# Interface review of a minibinder for levodione reductase

Target, levodione reductase: MTSFTGKVVTVTGAASGMGLATAKLLCSRGALLSLADIRKDHLDAALSQITESNQCPDNTNILTFGVDIRKSEEVDSWIDATVKHFGRLDGAANVAGVLGKSFGTGSLTEIDDQEFDFITGVNFKGLFNCLRAELRVISKGGSIVNASSSTGLEGHPKNSVYSATKHAVIGLTKSAAGEFGEQGIRVNCVAPGTIKTPMVTAIGGLNKDNMSSVFARVPLKRMGEADEAAKVFVFLLSDESSYMTGATVVVDGGLLC

Starting binder, 91 residues: GKERLEKKKEKYKKEVEELKKQIRENGVDENGTANEAAIDFLDRFLENFLEEMSEDQTDVELDESFAFRVLEGIALQHEDAPAEKAYKEDQ

Predicted complex (target, then binder):
């Protein structure tokens, strides 16, 4: 397992889901962490989960911030505080994102400007704000990993604005990789399929017949686990992926194949 | 035909009611935000899905579409709903 000892890594969306799973794995590998979520209270409550491995550095090596990534000044302040505390930045996992209320149900013609601005503000501009702040300070040889989605590689009815923002993340990733490669800085993204979350566990899944139908089109015949996606984020953050930049890595059990 | 489609519609209505019950009983959100978002998604999804159904779709195609879209939508509600509420407070 690759060590992150002495590596300073930021994670957005760190209070839940894939962001939390990524933070837990990085902690277990000795990373120095600066974690952000808009809900600082949820993030602080998650610290015991993040540090439950006995291999994590002591708590003075984990910073937590309440950050609205739509606001560039908040992002800039967070990244500046990270570098002030640790002296460097070696990696970033930009996982924060939102669906919008109309995800899966609303026609493109029914999505109002407020919802459009909300989704694009977080998934596109917010990720851009993080990426820009990180690239200004990241050490040569650093690695940045952005969260896209399987819907960033294809279009689905009733997912229009969300899908568009996840496509935009791939564009930002490729452009940044091309600009910063000479410094040894790598920029990649992960495109997850359907990842099992606590909400899915709480409902016990669909009835037996419907669950069988879902997995008929997924070669691996199941949902992915959050820690399975986290392993890909951490692989792309690590030196083991040293010849990868500008890549979109699909983690979907074969759904898109 | 029409009788087959109506039978499937009733099946999906019942399945959504059971899912909503499970979310209310077993949901993971301490303040209820993610649970309420998931329930709202299910109601809106069901309405749209029943309207989209046609006689040209096989039972397998209908079941696959229903299960996949429900599961994907539910999976994401826990991730996004707390963040969405905080963003809307705009503080």
């Amino acid at each position: 397992m690759t060590s992150f000892t002495g590596k300073v890594v930021t994670v957005t969306g760190a209070a839940s889901g894939m962001g939390l799973a990524t933070a837990k794995l990085l902690c277990s590998r000795g990373a120095l962490l600066s974690l952000a979520d808009i809900r600082k209270d949820h993030l602080d409550a998650a610290l015991s989960q993040i540090t439950e491995s006995n291999q994590c550095p002591d708590n003075t090596n984990i910073l937590t911030f309440g950050v609205d990534i739509r606001k560039s000044e908040e992002v800039d302040s967070w990244i500046d505080a990270t570098v002030k505390h640790f002296g460097r930045l070696d990696g970033a996992a930009n996982v924060a994102g939102v669906l919008g209320k109309s995800f899966g149900t609303g026609s493109l013609t029914e999505i109002d400007d407020q919802e459009f601005d909300f989704i694009t503000g977080v998934n596109f501009k917010g990720l851009f704000n993080c990426l820009r702040a990180e690239l200004r300070v990241i050490s040569k040889g650093g690695s940045i990993v952005n969260a896209s989605s399987s819907t960033g590689l294809e279009g689905h009815p009733k997912n229009s604005v969300y899908s568009a923002t996840k496509h935009a993340v791939i564009g930002l990733t490729k452009s940044a990789a091309g600009e910063f490669g000479e410094q040894g800085i790598r920029v990649n993204c992960v495109a997850p399929g359907t990842i099992k979350t606590p909400m899915v566990t709480a409902i016990g899944g669909l009835n037996k017949d419907n669950m069988s139908s879902v997995f008929a089109r997924v070669p691996l015949k199941r949902m992915g686990e959050a820690d399975e996606a986290a392993k890909v984020f951490v692989f792309l953050l690590s030196d083991e992926s040293s010849y990868m930049t500008g890549a979109t890595v699909v983690v979907d059990g074969g759904l898109l194949c | 035909g029409k009788e087959r489609l109506e039978k499937k519609k009733e099946k999906y209505k019942k399945e959504v009611e059971e899912l909503k019950k499970q979310i209310r009983e077993n949901g993971v959100d301490e303040n209820g935000t993610a649970n309420e978002a998931a329930i709202d998604f299910l109601d809106r999804f069901l309405e749209n899905f029943l309207e989209e159904m046609s006689e040209d779709q096989t039972d397998v195609e209908l079941d696959e579409s229903f299960a996949f879209r429900v599961l994907e939508g539910i999976a994401l509600q826990h991730e996004d709903a707390p963040a969405e509420k905080a963003y809307k407070e705009d503080q």

The site lay mostly on target loops. Binder helix 1 and the loop after it covered a nonpolar stretch of the target around P198, M199 and I203, while helix 2 ran past target T105 and K158. Helix 3 reached from target V214, across L99, to a patch formed by I38, D68, R70 and F118.

All structures and outcomes here came from a structural model and are plausible predictions that have not been tested by experiment. Each variant was compared with the template, meaning the best design up to that point.

## Helices 2 and 3 across the site

A38W, in helix 2, came out behind the starting design in the prediction. The alanine had rested against target M199, a side chain it shared with binder I23, V28, I74 and H78. With tryptophan there, the model could not place the binder reliably. An indole ring probably needed more room than this crowded cluster offered.

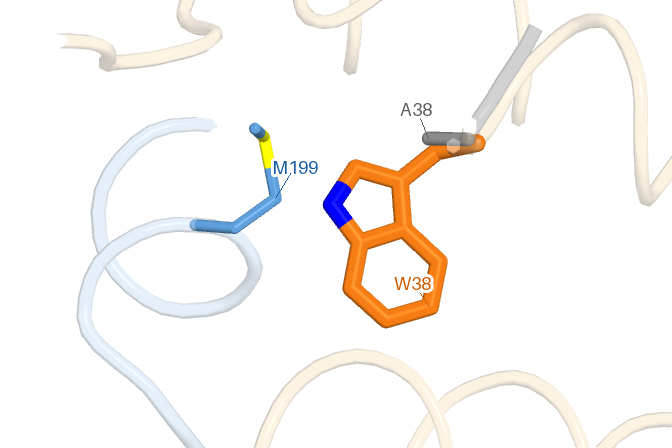
Binder mutation A38W beside target M199, with the old side chain in gray, the new one in orange and the target in blue. The close-ups each come from a single predicted structure, whose polar contacts are dashed; the text goes by what most predictions agree on, which may be fewer bonds.

The helix 3 pair F66N and A86Q was computed to be unfavorable. Binder F66 had made no consistent contact with the target, whereas A86 had sat against target I38 and R39. The variant had no dependable docked position. Glutamine may have been too long for that spot, or the loss of phenylalanine may have loosened the binder's own fold, and the two effects could not be separated.

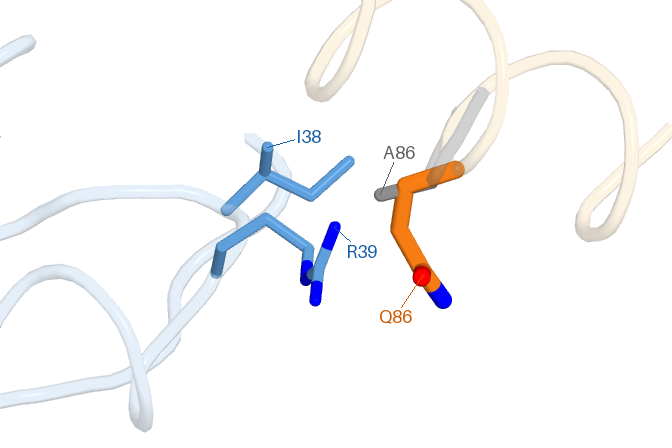
Binder mutation A86Q with target I38 and R39.

A variant combining E64K and D90P, at opposite ends of helix 3, also came out behind. Binder E64 had only grazed target S213 and A216, and D90 had formed a salt bridge with target R70 while lying near the like charge of D68. The new complex was too uncertain to interpret. The charge reversal could have contributed, as could proline, which lacks the backbone NH used in helical hydrogen bonding.

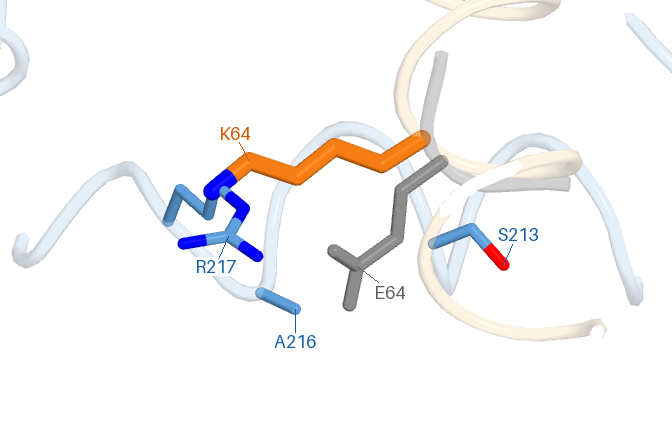
Binder mutation E64K near target S213, A216 and R217, with the variant laid onto the template's pose.

In helix 2, F45D was computed to be unfavorable. The phenylalanine had made only glancing contact with target G104 and T105, yet the aspartate variant found no convincing placement. Such light contact did not explain the result. The nonpolar ring may have supported packing within the binder, a role that would suit a charged group poorly.

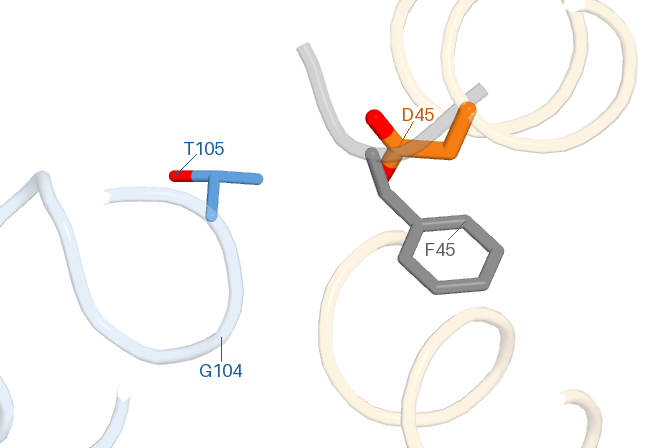
Binder mutation F45D next to target G104 and T105.

Together, F68R and E84Y in helix 3 came out behind in the prediction, leaving the starting design as the template. Binder F68 had leaned on target V214. E84 had fitted against target V98, G100 and F118 and hydrogen-bonded to the backbone of L99 and G100. The variant could not be positioned with confidence. Putting a charge on a nonpolar contact and removing a carboxylate suited to backbone NH groups were both plausible costs.

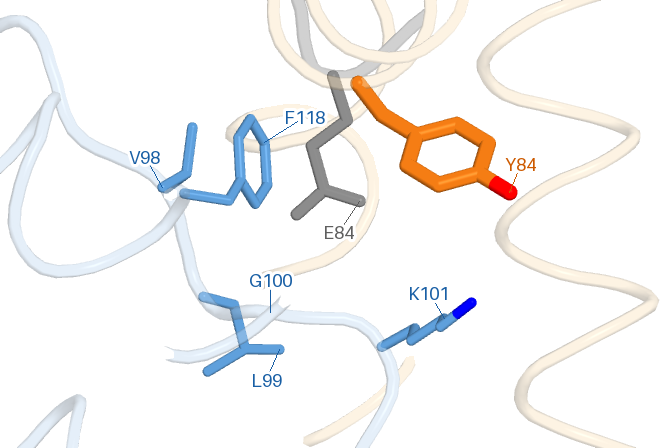
Binder mutation E84Y at the target's V98 to K101 loop and F118.

N48V in helix 2, paired with A67G in helix 3, came out far ahead. Binder N48 had hydrogen-bonded to the backbone of target T105; valine gave up that bond but lay against both T105 and K158. A67 had pressed on target V214, while glycine only brushed V214 and L206. Elsewhere, binder E64 gained contact with target A216, and A75 lost its backbone hydrogen bond to target T197. Valine may have suited the nonpolar parts of threonine and lysine, and glycine may have let helix 3 settle differently, but neither was tested alone. Both mutations entered the template.

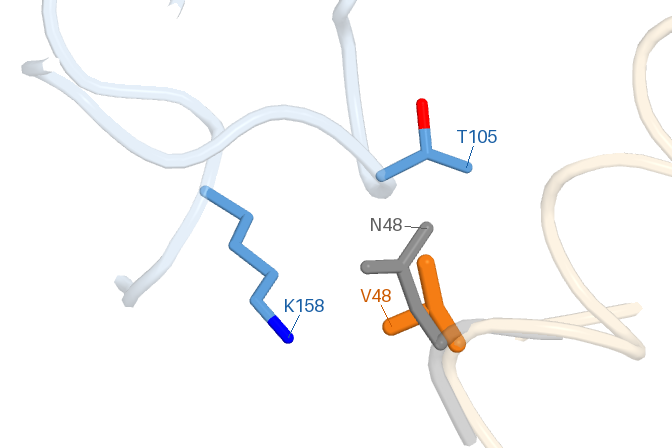
Binder mutation N48V with target T105 and K158.

## Aromatic contacts of helix 3

Against this new template, F68W with H78L was computed to be unfavorable. Binder F68, which now lay on target F215, gave way to a tryptophan that met H156, R217 and L255 instead. H78 had covered target T197, P198 and M199, while leucine reached only V200. Binder K11 and Y12 picked up contacts around target S213, but L19, V28 and E72 lost theirs with target I203, P198 and T194, respectively. The spread of these changes suggested that the whole binder had shifted.

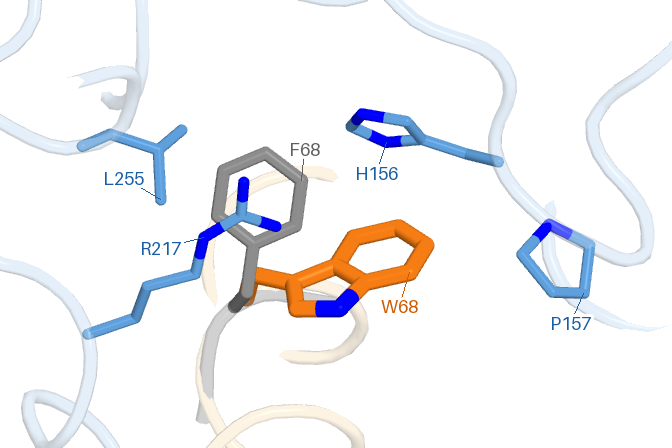
Binder mutation F68W among target H156, P157, R217 and L255, with the old binder laid onto the new pose.

Y87F came out far behind in the prediction. The tyrosine had nestled among target I38, D68, R70, V98, F118 and V122, with its backbone hydrogen-bonded to R70. Phenylalanine still touched R70 and F118 but otherwise moved to Q114 and D117. Distant contacts changed too: binder K11 gained hydrogen bonds to target S212 and S213, while R44 lost its bond to the target K101 backbone. The hydroxyl presumably helped seat the ring in this partly polar pocket, although no hydrogen bond from it had been identified.

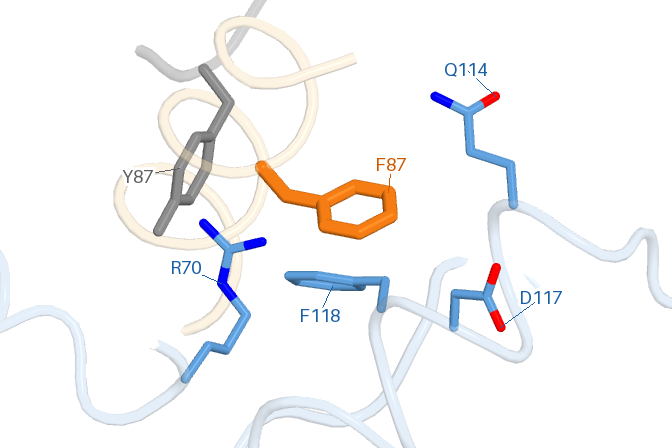
Binder mutation Y87F with target R70, Q114, D117 and F118, the old binder superimposed on the new pose.

## The target loops around K101, T197 and A216

The helix 2 mutation R44Q was computed to be strongly unfavorable. Arginine had hydrogen-bonded to target T105 and to the backbone of K101, whereas glutamine scarcely reached T105. Helix 1 gained contacts at target M211 and S213, while binder L19, F68 and I74 came away from target I203, F215 and M199, respectively. The shorter, neutral side chain probably could not span the gap to the loop and hold the binder in register.

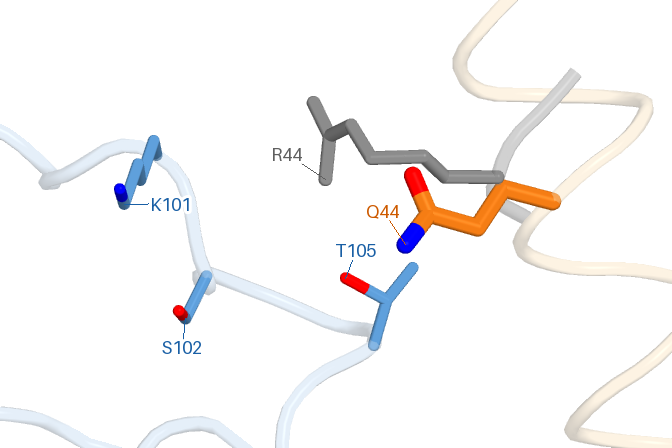
Binder mutation R44Q beside target K101, S102 and T105.

A75M, midway along helix 3, fell far behind the template in the prediction. Alanine had lightly touched target I195, T197, V200 and M223, and with methionine no trustworthy complex emerged. Those light contacts seem to have marked a tight enclosure with little spare room.

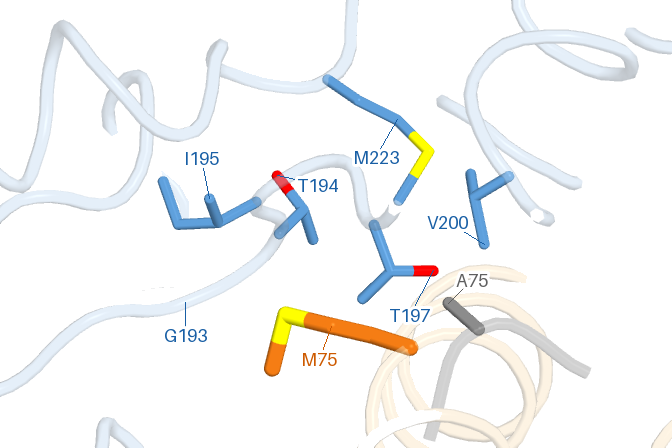
Binder mutation A75M among target I195, T197, V200 and M223.

Combining A75L with A83V was likewise computed to be highly unfavorable. Leucine went into the same enclosure, and valine replaced an alanine that had rested on target R39. The binder's placement was again uncertain. Crowding at position 75 would agree with the methionine result, although valine's branching and weaker helix preference may have added to the cost.

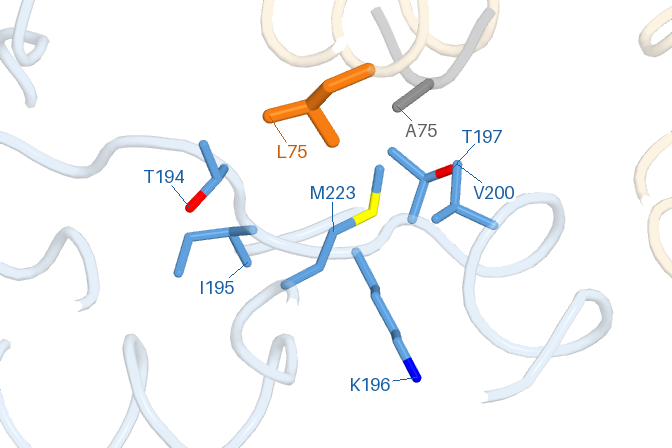
Binder mutation A75L near target T194 to T197, V200 and M223.

The variant carrying V48Y and E64N came out far behind as well. In the template, binder V48 had lain against target T105 and K158, and E64 against S213 and A216. The model gave no reliable arrangement for their replacements. Tyrosine may have overfilled the space at position 48, or asparagine may have lacked the reach or charge of glutamate.

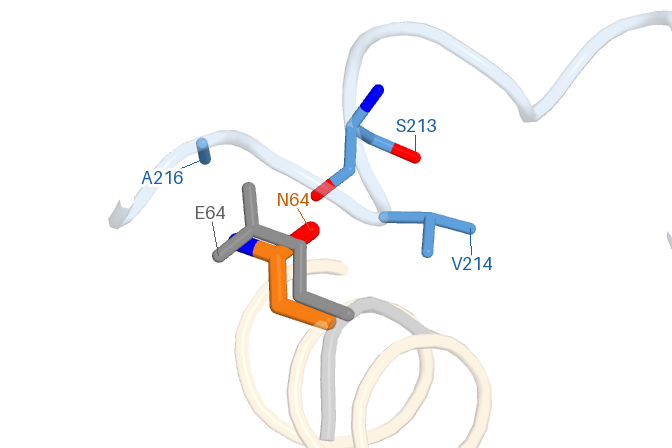
Binder mutation E64N near target S213, V214 and A216, with the variant superimposed on the template's pose.

## The end of helix 3 at target D68

D90N was computed to be favorable. The aspartate had formed salt bridges with target R70 and K71 but had also sat close to the negatively charged D68. Asparagine hydrogen-bonded to D68 and rested on target I38. Farther back on the helix, binder E64, V70 and L71 gained contacts with target R217, L206 and M211, respectively. Turning a repulsion into a hydrogen bond apparently outweighed the lost salt bridges, and N90 was carried forward.

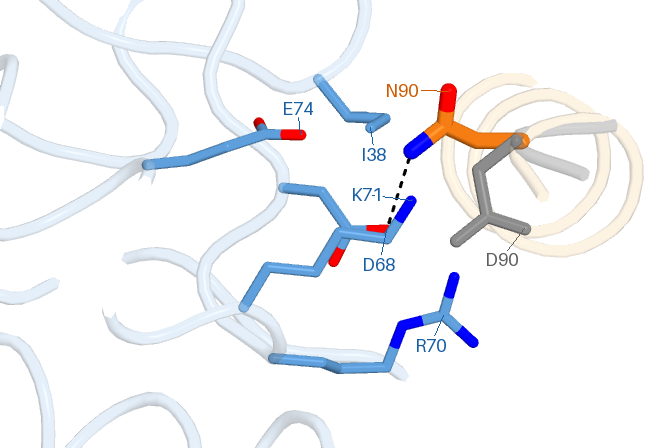
Binder mutation D90N with target I38, D68, R70 and K71.

## The target loop from V98 to T105

F41W in helix 2 and D80N in helix 3 together came out ahead in the prediction. Tryptophan kept the contact with target T105 and added a hydrogen bond to the F103 backbone, which a phenylalanine side chain cannot make. N80 stayed against target L99 but lost the aspartate's bond to that residue's backbone and its contact with V98. Binder H78 gained a hydrogen bond to target T197, while R44 lost one to T105. The indole's new bond was a plausible source of the gain, but neither mutation was isolated. Both joined the template.

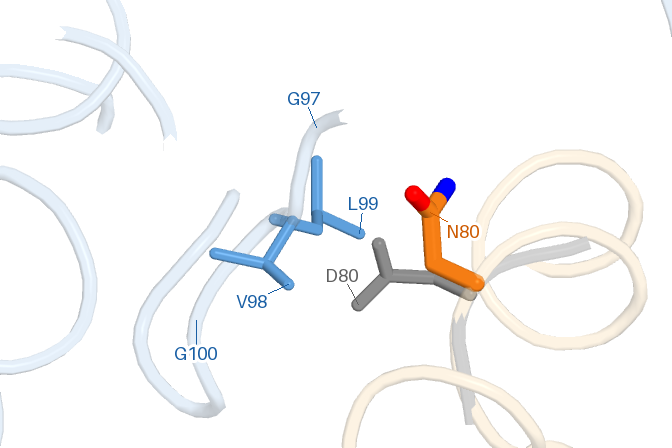
Binder mutation D80N alongside target G97 to G100.

F45H was computed to be strongly unfavorable and was not kept. Phenylalanine had skimmed target G104 and T105, and histidine still skimmed T105, so the interface offered little explanation. As with aspartate at this position, a more polar side chain may have disturbed the binder's internal packing.

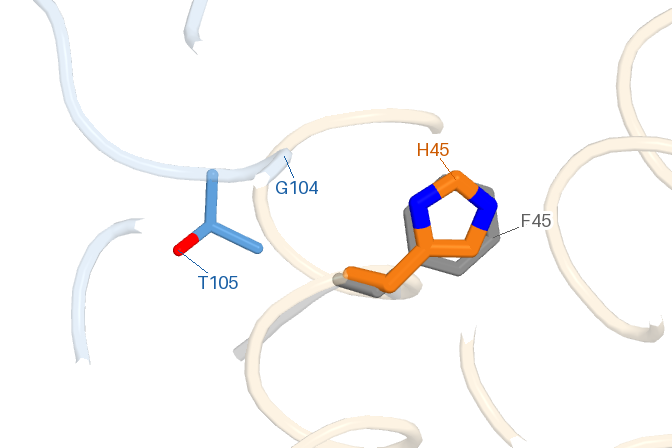
Binder mutation F45H next to target G104 and T105.

## The interface as a whole

The best design carried F41W, N48V, A67G, D80N and D90N. It came out far ahead of the starting design in the prediction, and its interface was modelled with confidence.

Its sequence: GKERLEKKKEKYKKEVEELKKQIRENGVDENGTANEAAIDWLDRFLEVFLEEMSEDQTDVELDESFGFRVLEGIALQHENAPAEKAYKENQ

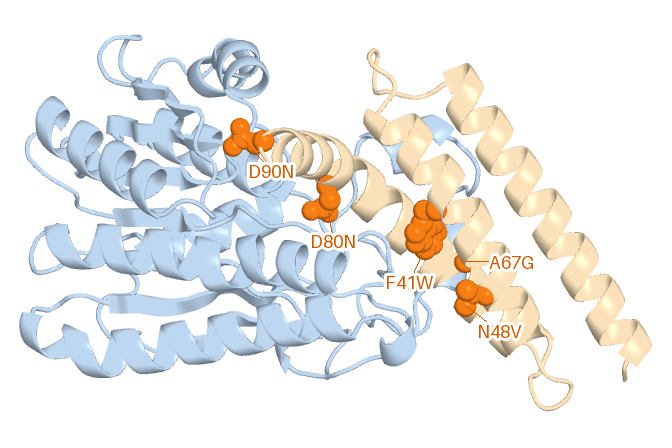
The final complex, with the target in pale blue, the binder in pale orange and the side chains that differ from the start as orange spheres.

The predictions favored nonpolar cover over target M199, supplied by binder I23, V28, A38 and I74, along with polar groups matched to the backbone of the target's L99 to F103 loop. There, binder R44 needed its long, hydrogen-bonding side chain, and E84 and W41 made further backbone bonds. At the end of helix 3, the model preferred tyrosine at 87 and a neutral amide at 90, facing target D68. V48 with G67, and W41 with N80, were supported only as pairs, and the case for keeping E64, F68, H78 and E84 also rested on combined mutations.

The predictions argued against adding bulk at binder A38 or A75, putting a polar residue in place of F45, shortening R44 to glutamine or removing the hydroxyl of Y87. Light contact with the target did not make a position free to change: the favored designs kept a small side chain at 75 and a nonpolar ring at 45.